The target was the flagellar protein FliT from Betaproteobacteria, or possibly one domain of it: MIAMSSQIEIFQEMSALSARMVEAAQAHDWDLLASLEESVAALRDTLMADGAGPRLAPEQQNLKAALIQRILDDDAEIRRHTEPWMEHARQFLGDNNTRRRVQQAYGA

The starting design was a 70-residue minibinder: VDANGKTPEQVEREDLLKMSKFVRLHNRNAIKTLRFFIKLGVGLPEEEGQKMVAESKEKLAEAKELIKQL

Folding the sequences together gives this model.
């Protein structure tokens, strides 16, 4: 199964899941994001267990690099949706200590 | 106001907690994935491998910093 499947097929699945995560992030569906994250993590663990993987032809090496790049780009998009919420969460949940540090200790 | 402040703010609080839980999970997994991608970069074509390693190292540093803020 994994030993017979190309490493490329697993990267293709990871890339497909990361694209679904971007859509979930756009919809603010944090529960779906967590579920998709677990699926991606399982595929990562499978690849890590295979180590370096099989030798790949140059074209397959290029495809693998492109899939990894797409995963990295999707991660950046997901983070764009969480970063504003992290600042809001800090303010909503415990902003008194943060405001004191910014306003008085460091000057502004 | 204090007497009225439980309904909309409580719903927003629950949503923010769900998002925060995901962010923590995602950053912990990202550290593992980015370290793996750095290792893989050695086996990729020289130019692509260097680019992937550099980007992965940058994202790894960001993930580690975000975990400190959580």
């Amino acid at each position: 199964m994994i030993a017979m499947s190309s490493q490329i097929e697993i990267f293709q699945e990871m890339s497909a899941l990361s694209a679904r995560m971007v859509e979930a992030a756009q919809a603010h569906d944090w529960d779906l994001l967590a579920s998709l994250e677990e699926s991606v993590a399982a595929l990562r663990d499978t690849l890590m267990a295979d180590g370096a993987g099989p030798r790949l032809a140059p074209e397959q090496q290029n495809l693998k690099a492109a899939l990894i790049q797409r995963i990295l780009d999707d991660d950046a998009e997901i983070r764009r949706h969480t970063e504003p919420w992290m600042e809001h969460a800090r303010q909503f949940l415990g902003d008194n200590n943060t405001r004191r540090r910014v306003q008085q200790a460091y000057g502004a | 106001v204090d007497a009225n402040g439980k309904t909309p703010e409580q719903v927003e609080r629950e949503d923010l907690l769900k998002m925060s839980k995901f962010v923590r999970l995602h950053n912990r997994n990202a550290i593992k994935t980015l370290r793996f991608f750095i290792k893989l970069g050695v086996g990729l074509p020289e130019e692509e491998g260097q680019k992937m390693v550099a980007e992965s190292k940058e994202k790894l540093a960001e993930a580690k910093e975000l975990i400190k803020q959580l």

Let us begin with the site, a long, mostly helical surface along which the binder laid its first helix. At one end, the binder's Leu16, Met19 and Phe22 met a hydrophobic patch that included the target's Trp30, Leu33, Trp85, Met86 and Phe92. In the middle, polar side chains faced the target's Glu37, Arg44, Asp75 and Arg79. Beyond them, the binder's Phe36 and Phe37 rested on a second patch around the target's Leu47, Met48, Ile68 and Leu72. Every structure and every effect on binding that follows was computed, not measured.

The first design combined E9N, A30R and F36R, and was predicted to diminish binding. On the binder's first helix, Arg36 still lay against the target's Leu47 and Met48, adding a backbone hydrogen bond, but it brought charge to a greasy spot. Arg30 paired with the target's Asp75 while crowding its like-charged Arg79, and the binder's Lys59 lost its own bridge to Asp75. Either arginine could have been costly.

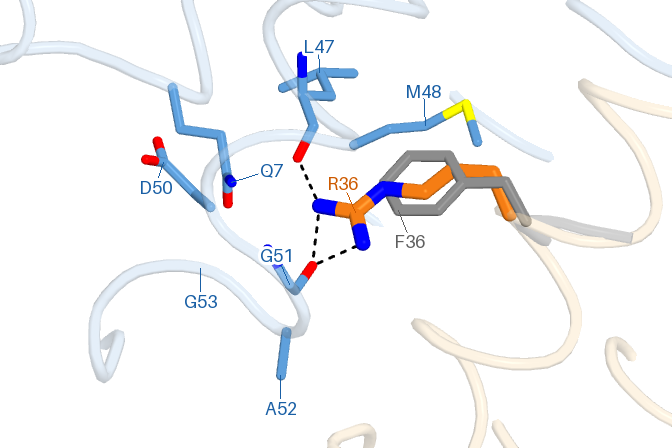
F36R beside the target's Leu47 and Met48, with the old side chain gray, the new one orange and target residues blue. Throughout, dashed lines are the polar contacts of just the one model drawn; the description keeps to bonds found in a majority of the models.

With the start still the running best, A30V, L44Y and L70F were predicted to be harmless. Tyr44, in a binder loop, gave up leucine's contact with the target's Ala65, while Phe70, at the chain's end, added the target's Ala89. Val30 only grazed the surface.

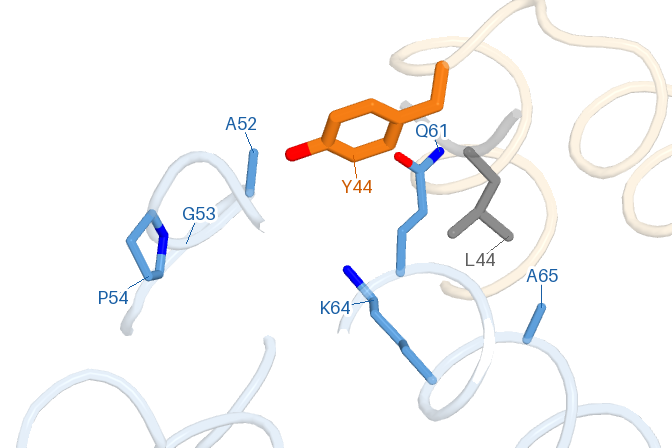
L44Y near the target's Gln61, Lys64 and Ala65.

Next came D2N, D15E and V53I, and the modelled interface improved. Binder positions 2 and 53 had no lasting contact with the target, and the longer Glu15 merely brushed the target's His28, Trp30 and Trp85. The contacts did not explain the gain, but this design became the running best.

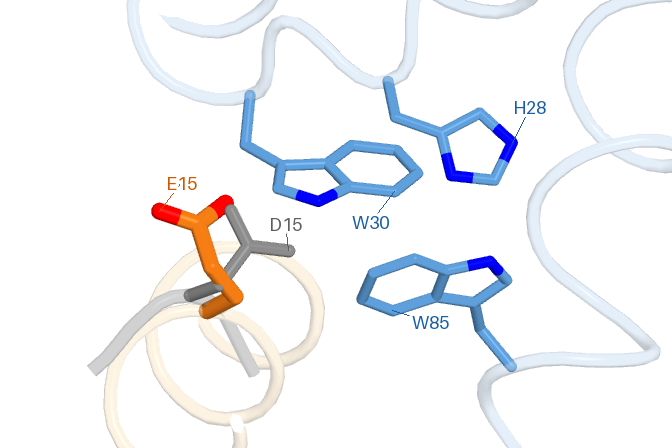
D15E near the target's His28, Trp30 and Trp85.

F22P with L70F gave a predicted loss. The binder's Phe22 had nestled among the target's Met21, Leu33, Ile78 and Thr82; proline reached only Trp30 and Leu33, and the binder shifted. Since L70F had appeared in a neutral design, suspicion fell on proline, which fills less space and disrupts a helix.

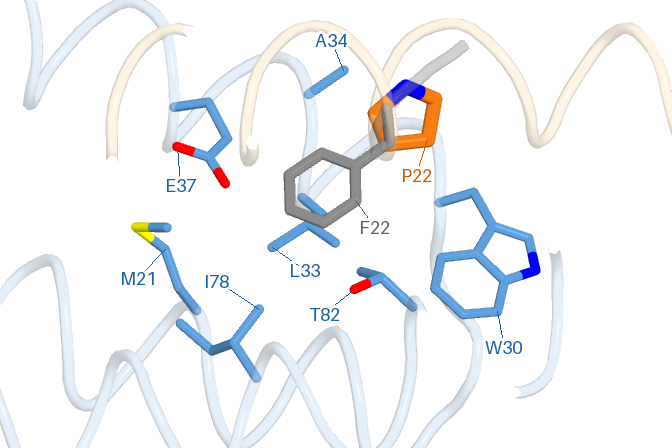
F22P among the target's Met21, Trp30, Leu33, Ile78 and Thr82.

E12D and L16F left predicted binding about where it was. The shorter Asp12 lost the hydrogen bond to the target's His88, while Phe16 kept most of leucine's partners, the target's Trp85, Ala89 and Phe92. That patch apparently had room for a ring.

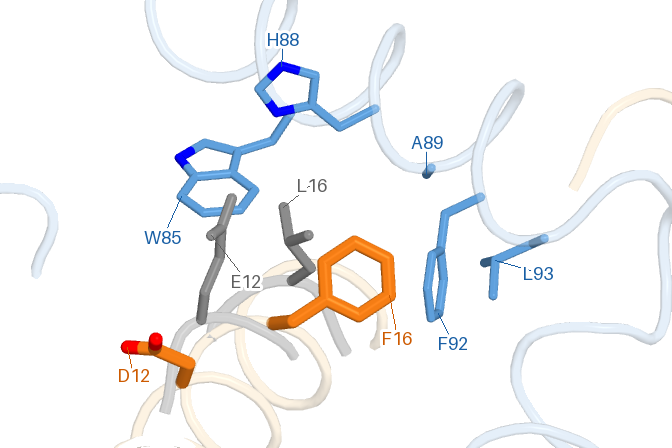
L16F and E12D beside the target's Trp85, His88, Ala89 and Phe92.

M19V and K32M were also predicted to be harmless. Valine touched the same target residues as methionine: Trp30, Trp85 and Met86. The binder's Met32 removed a positive charge beside the target's Arg44, with no net benefit.

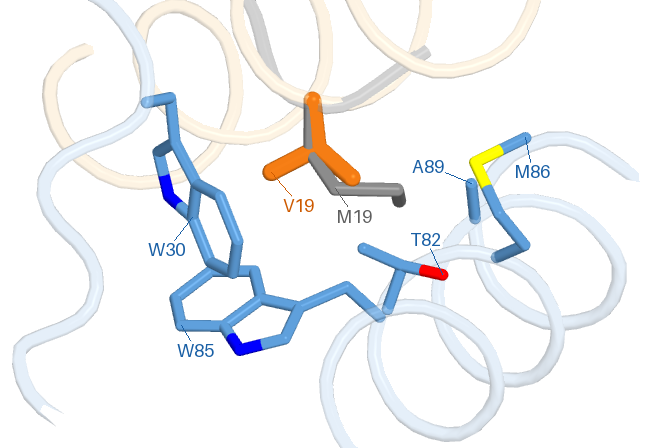
M19V against the target's Trp30, Trp85 and Met86.

For R13K with E55T, the prediction hardly moved. The binder's Lys13 leaned on the target's Phe92 as arginine had. On the second helix, Thr55 lost a hydrogen bond to the target's Gln69 but escaped repulsion from its Asp73, perhaps an even trade.

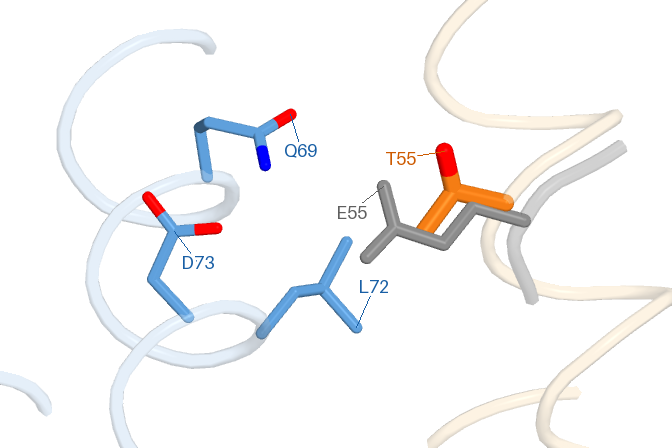
E55T near the target's Gln69, Leu72 and Asp73.

The design with K18N and N29K was expected to be a much weaker binder. The binder's Lys18 had lain along the target's Trp30 and formed a salt bridge with Asp31; asparagine scarcely reached either. At binder position 29, lysine lost asparagine's side-chain hydrogen bonds to the target's Glu37 and Arg44. A small amide can donate to one and accept from the other, whereas lysine only donates.

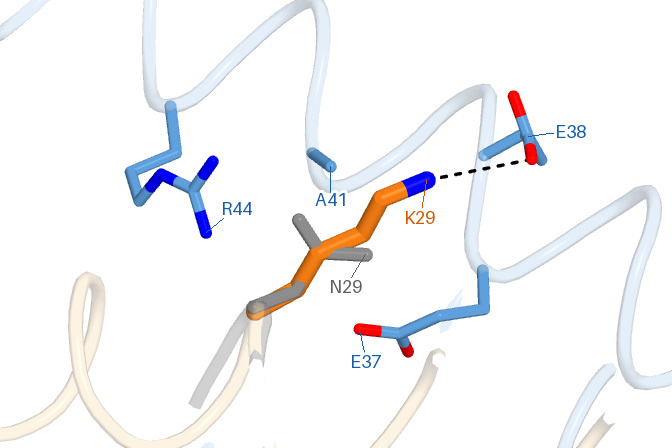
N29K beside the target's Glu37, Ala41 and Arg44.

With T33Y, K59F and L66Q, the modelled interface deteriorated. The binder's Tyr33 traded threonine's hydrogen bond to the target's Arg44 for one to Asp75, and Phe59 gave up the salt bridge to that same aspartate. Gln66 gained a hydrogen bond to the target's Arg79. The binder's Asn29 also lost its backbone bond with Arg44, so a disturbed polar centre was a plausible cause.

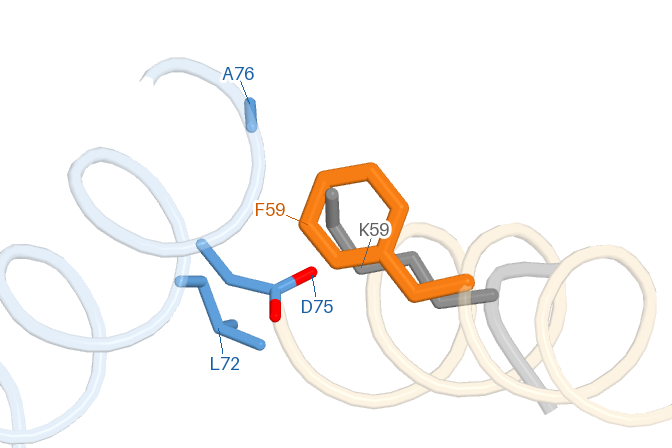
K59F near the target's Leu72, Asp75 and Ala76.

H26R with L66Q brought neither a predicted gain nor a loss. The binder's His26 had hydrogen-bonded to the target's Glu37 and Asp75. Arginine formed salt bridges with both, but approached the target's positive Arg79, which may have cancelled the benefit. Gln66 again bonded to Arg79.

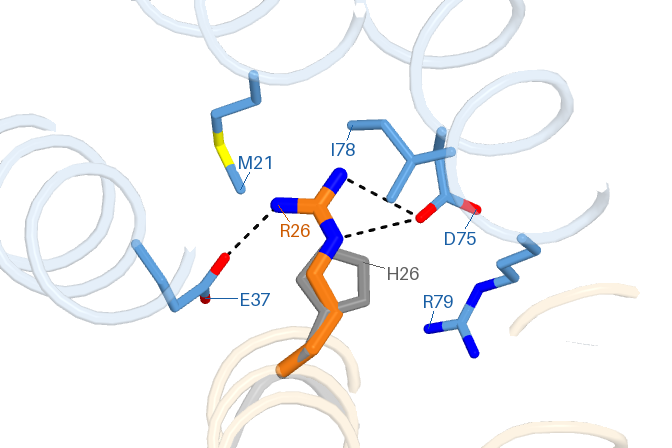
H26R among the target's Met21, Glu37, Asp75 and Arg79.

N2D and E15Y were predicted to boost binding. Binder position 2 returned to aspartate, still away from the target. Where glutamate had only skimmed the surface, Tyr15 settled against the target's Trp30 and Trp85 and hydrogen-bonded to Trp30, making it the likelier contributor. This design took over as the running best.

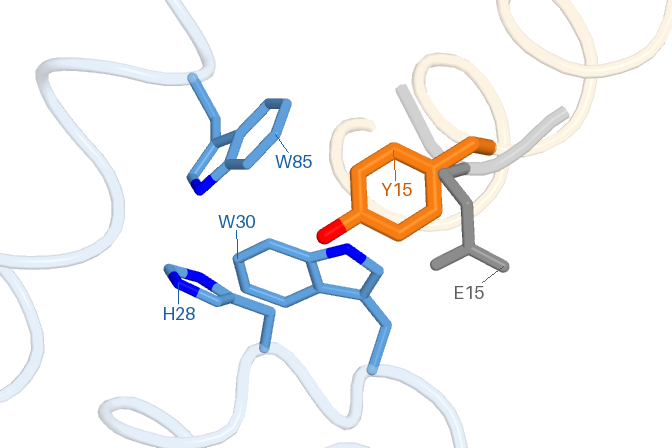
E15Y beside the target's His28, Trp30 and Trp85.

Y15E with S20L was predicted to be helpful too, and was carried forward. Notice that the binder's Glu15 now held the same tryptophan contacts as tyrosine, so the ring was not required. Its Ser20 had made no stable contact, whereas leucine covered the target's Met86 and Ala89. Extending the hydrophobic face of the helix was the probable source of the gain.

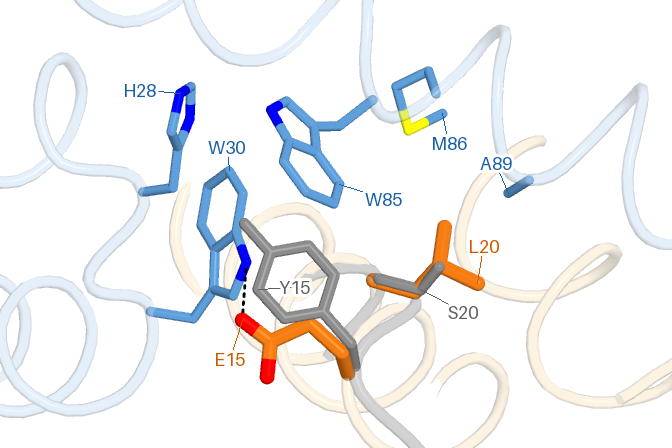
Y15E and S20L with the target's Trp30, Trp85, Met86 and Ala89.

Against this new running best, E9Y, M19W and T33D were predicted to be harmful. The binder's Tyr9 forfeited a hydrogen bond to the target's Asn96 and a salt bridge to Arg99. Bulky Trp19 touched more of the target but left its Met86, and the binder's Glu12 and Glu15 lost their hydrogen bonds. Asp33 did form a salt bridge with the target's Arg44, yet the combination still fell short.

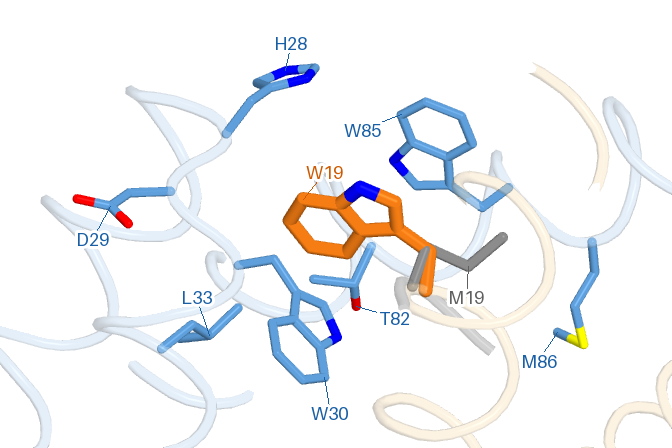
M19W among the target's His28, Trp30, Leu33, Trp85 and Met86.

D2N and R28K made no appreciable difference to predicted binding. Neither binder position engaged the target, before or after. This suggested that position 2 had contributed little to the earlier gains.

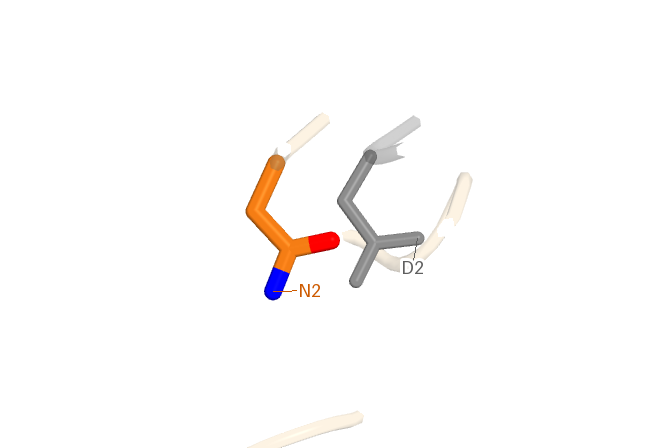
D2N, with no target residue close enough to be drawn.

E15Q with K59R was predicted to be harmless. The binder's Gln15 loosened its hold on the target's Trp30 and Trp85, so those contacts did not appear essential. The binder's Lys59 by now paired with the target's Glu83, and arginine kept that bridge while adding contact with Met86.

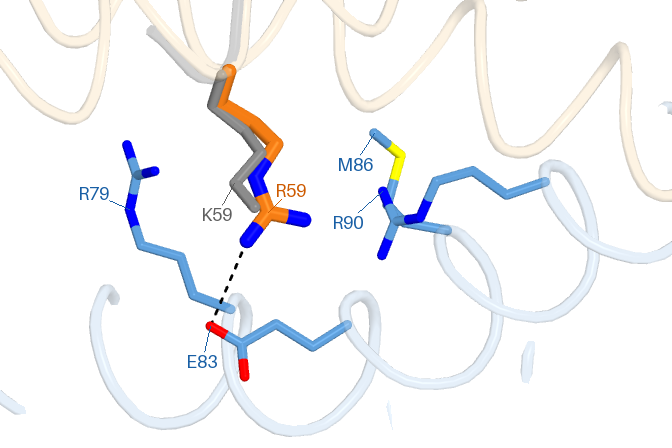
K59R near the target's Glu83, Met86 and Arg90.

After K59A and L66M, the modelled interface was no better and no worse. Alanine removed both the bridge to the target's Glu83 and a repulsion from its Arg90. On the same binder helix, flexible Met66 spread over the target's Met86, Ala89 and Leu93, where leucine had rested only on Arg90.

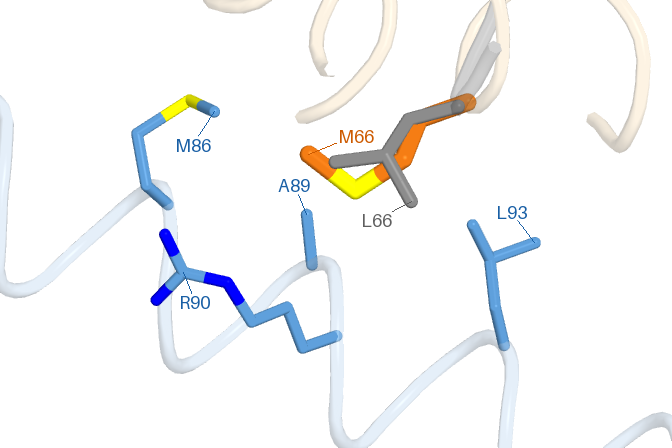
L66M against the target's Met86, Ala89, Arg90 and Leu93.

E12F, K18V and H26Y together were predicted to be neutral. The binder's Phe12 kept its packing but lost the hydrogen bond to the target's His88, and Val18 lost the bridge to its Asp31. Tyr26 retained a hydrogen bond to the target's Asp75 and added contact with Met21, Ile78 and Arg79, possibly compensating. So Lys18 could be replaced, at least in this company.

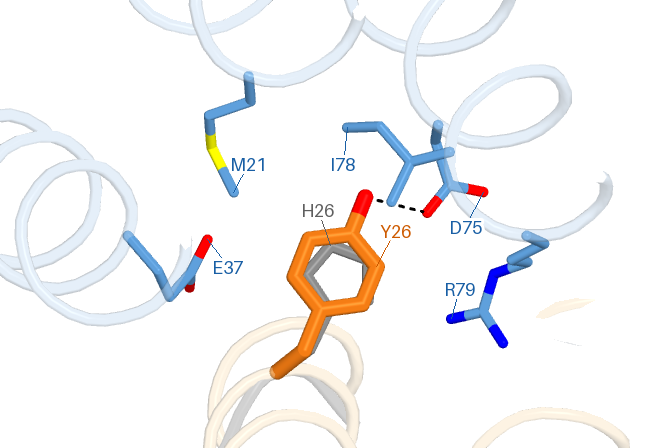
H26Y among the target's Met21, Glu37, Asp75, Ile78 and Arg79.

R35K with L66M was expected to bind about as well as the running best. Binder position 35 stayed clear of the target, and Met66 again reached the target's Ala89 and Leu93. More contact, we see, did not automatically mean a predicted gain.

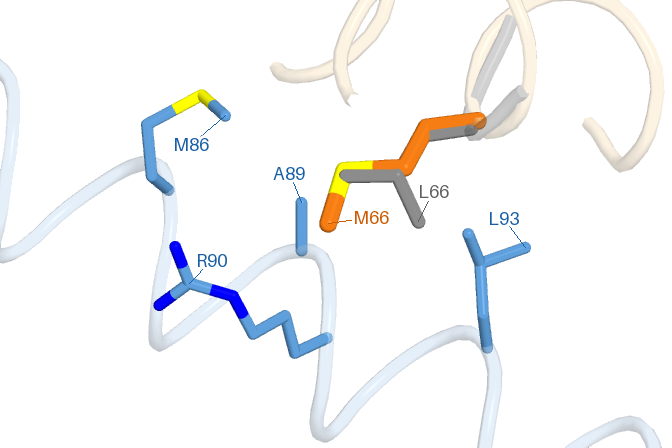
L66M near the target's Ala89, Arg90 and Leu93.

E15D, L20Y and L34P produced a large predicted loss. The binder's shorter Asp15 slipped from the target's tryptophans, while Tyr20 kept leucine's contacts and hydrogen-bonded to the backbone of the target's Met86. Position 34 had hardly touched the target, but proline there probably distorted the binder's main helix. Consistent with that, the nearby Asn29 and Phe37 lost contacts, although the three substitutions were not separated.

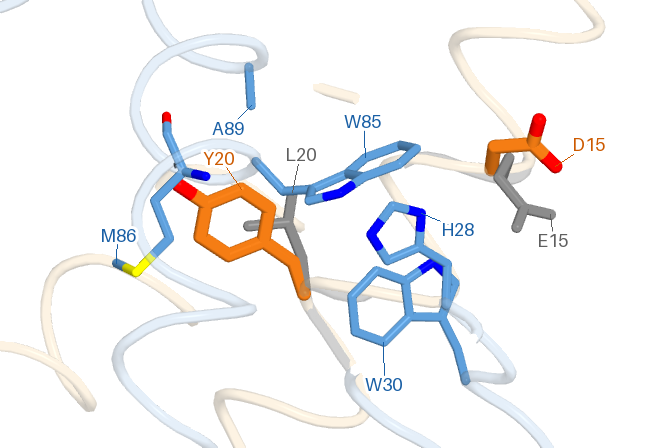
L20Y and E15D with the target's Trp30, Trp85, Met86 and Ala89.

The best design overall was therefore the one reached with Y15E and S20L: VDANGKTPEQVEREELLKMLKFVRLHNRNAIKTLRFFIKLGVGLPEEEGQKMIAESKEKLAEAKELIKQL

It differed from the start only by D15E, S20L and V53I. It was expected to be a much stronger binder, and its interface was modelled with confidence.

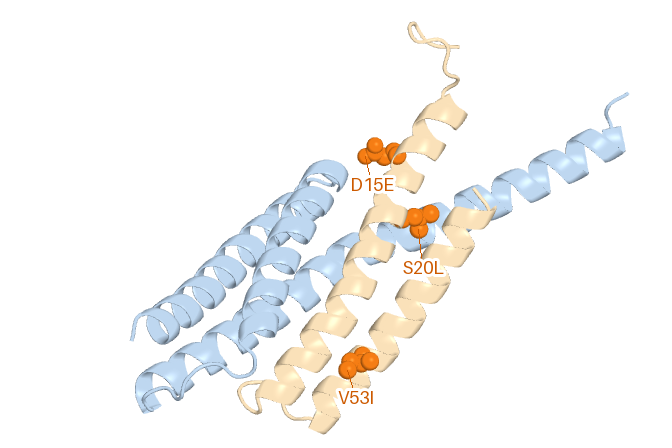
The whole final complex, with the target pale blue, the binder pale orange and the side chains that differ from the start as orange spheres.

So what did this target want? The predictions favored an unbroken helix with hydrophobic side chains at binder positions 16, 19, 20 and 22, covering the target's surface around Trp30, Leu33, Trp85, Met86 and Ala89. Leucine at 20 was the most convincing addition. Position 16 accepted phenylalanine and 19 accepted valine, while tryptophan at 19 came with a predicted loss. Along the binder's edge, glutamate or tyrosine suited position 15, with glutamine tolerated, and Glu9 complemented the target's Arg99.

In the middle, the predictions favored keeping the binder's small polar Asn29 and Thr33 by the target's Arg44, and a hydrogen-bond donor at 26, whether histidine, arginine or tyrosine, facing its Asp75. At the far patch they favored the binder's Phe36, alongside Phe37 and Leu40, which were never varied. The substitutions to avoid, bearing in mind that each came with others, were proline within the binding helix, lysine at 29, arginine at 30 or 36, and tyrosine or aspartate at 33.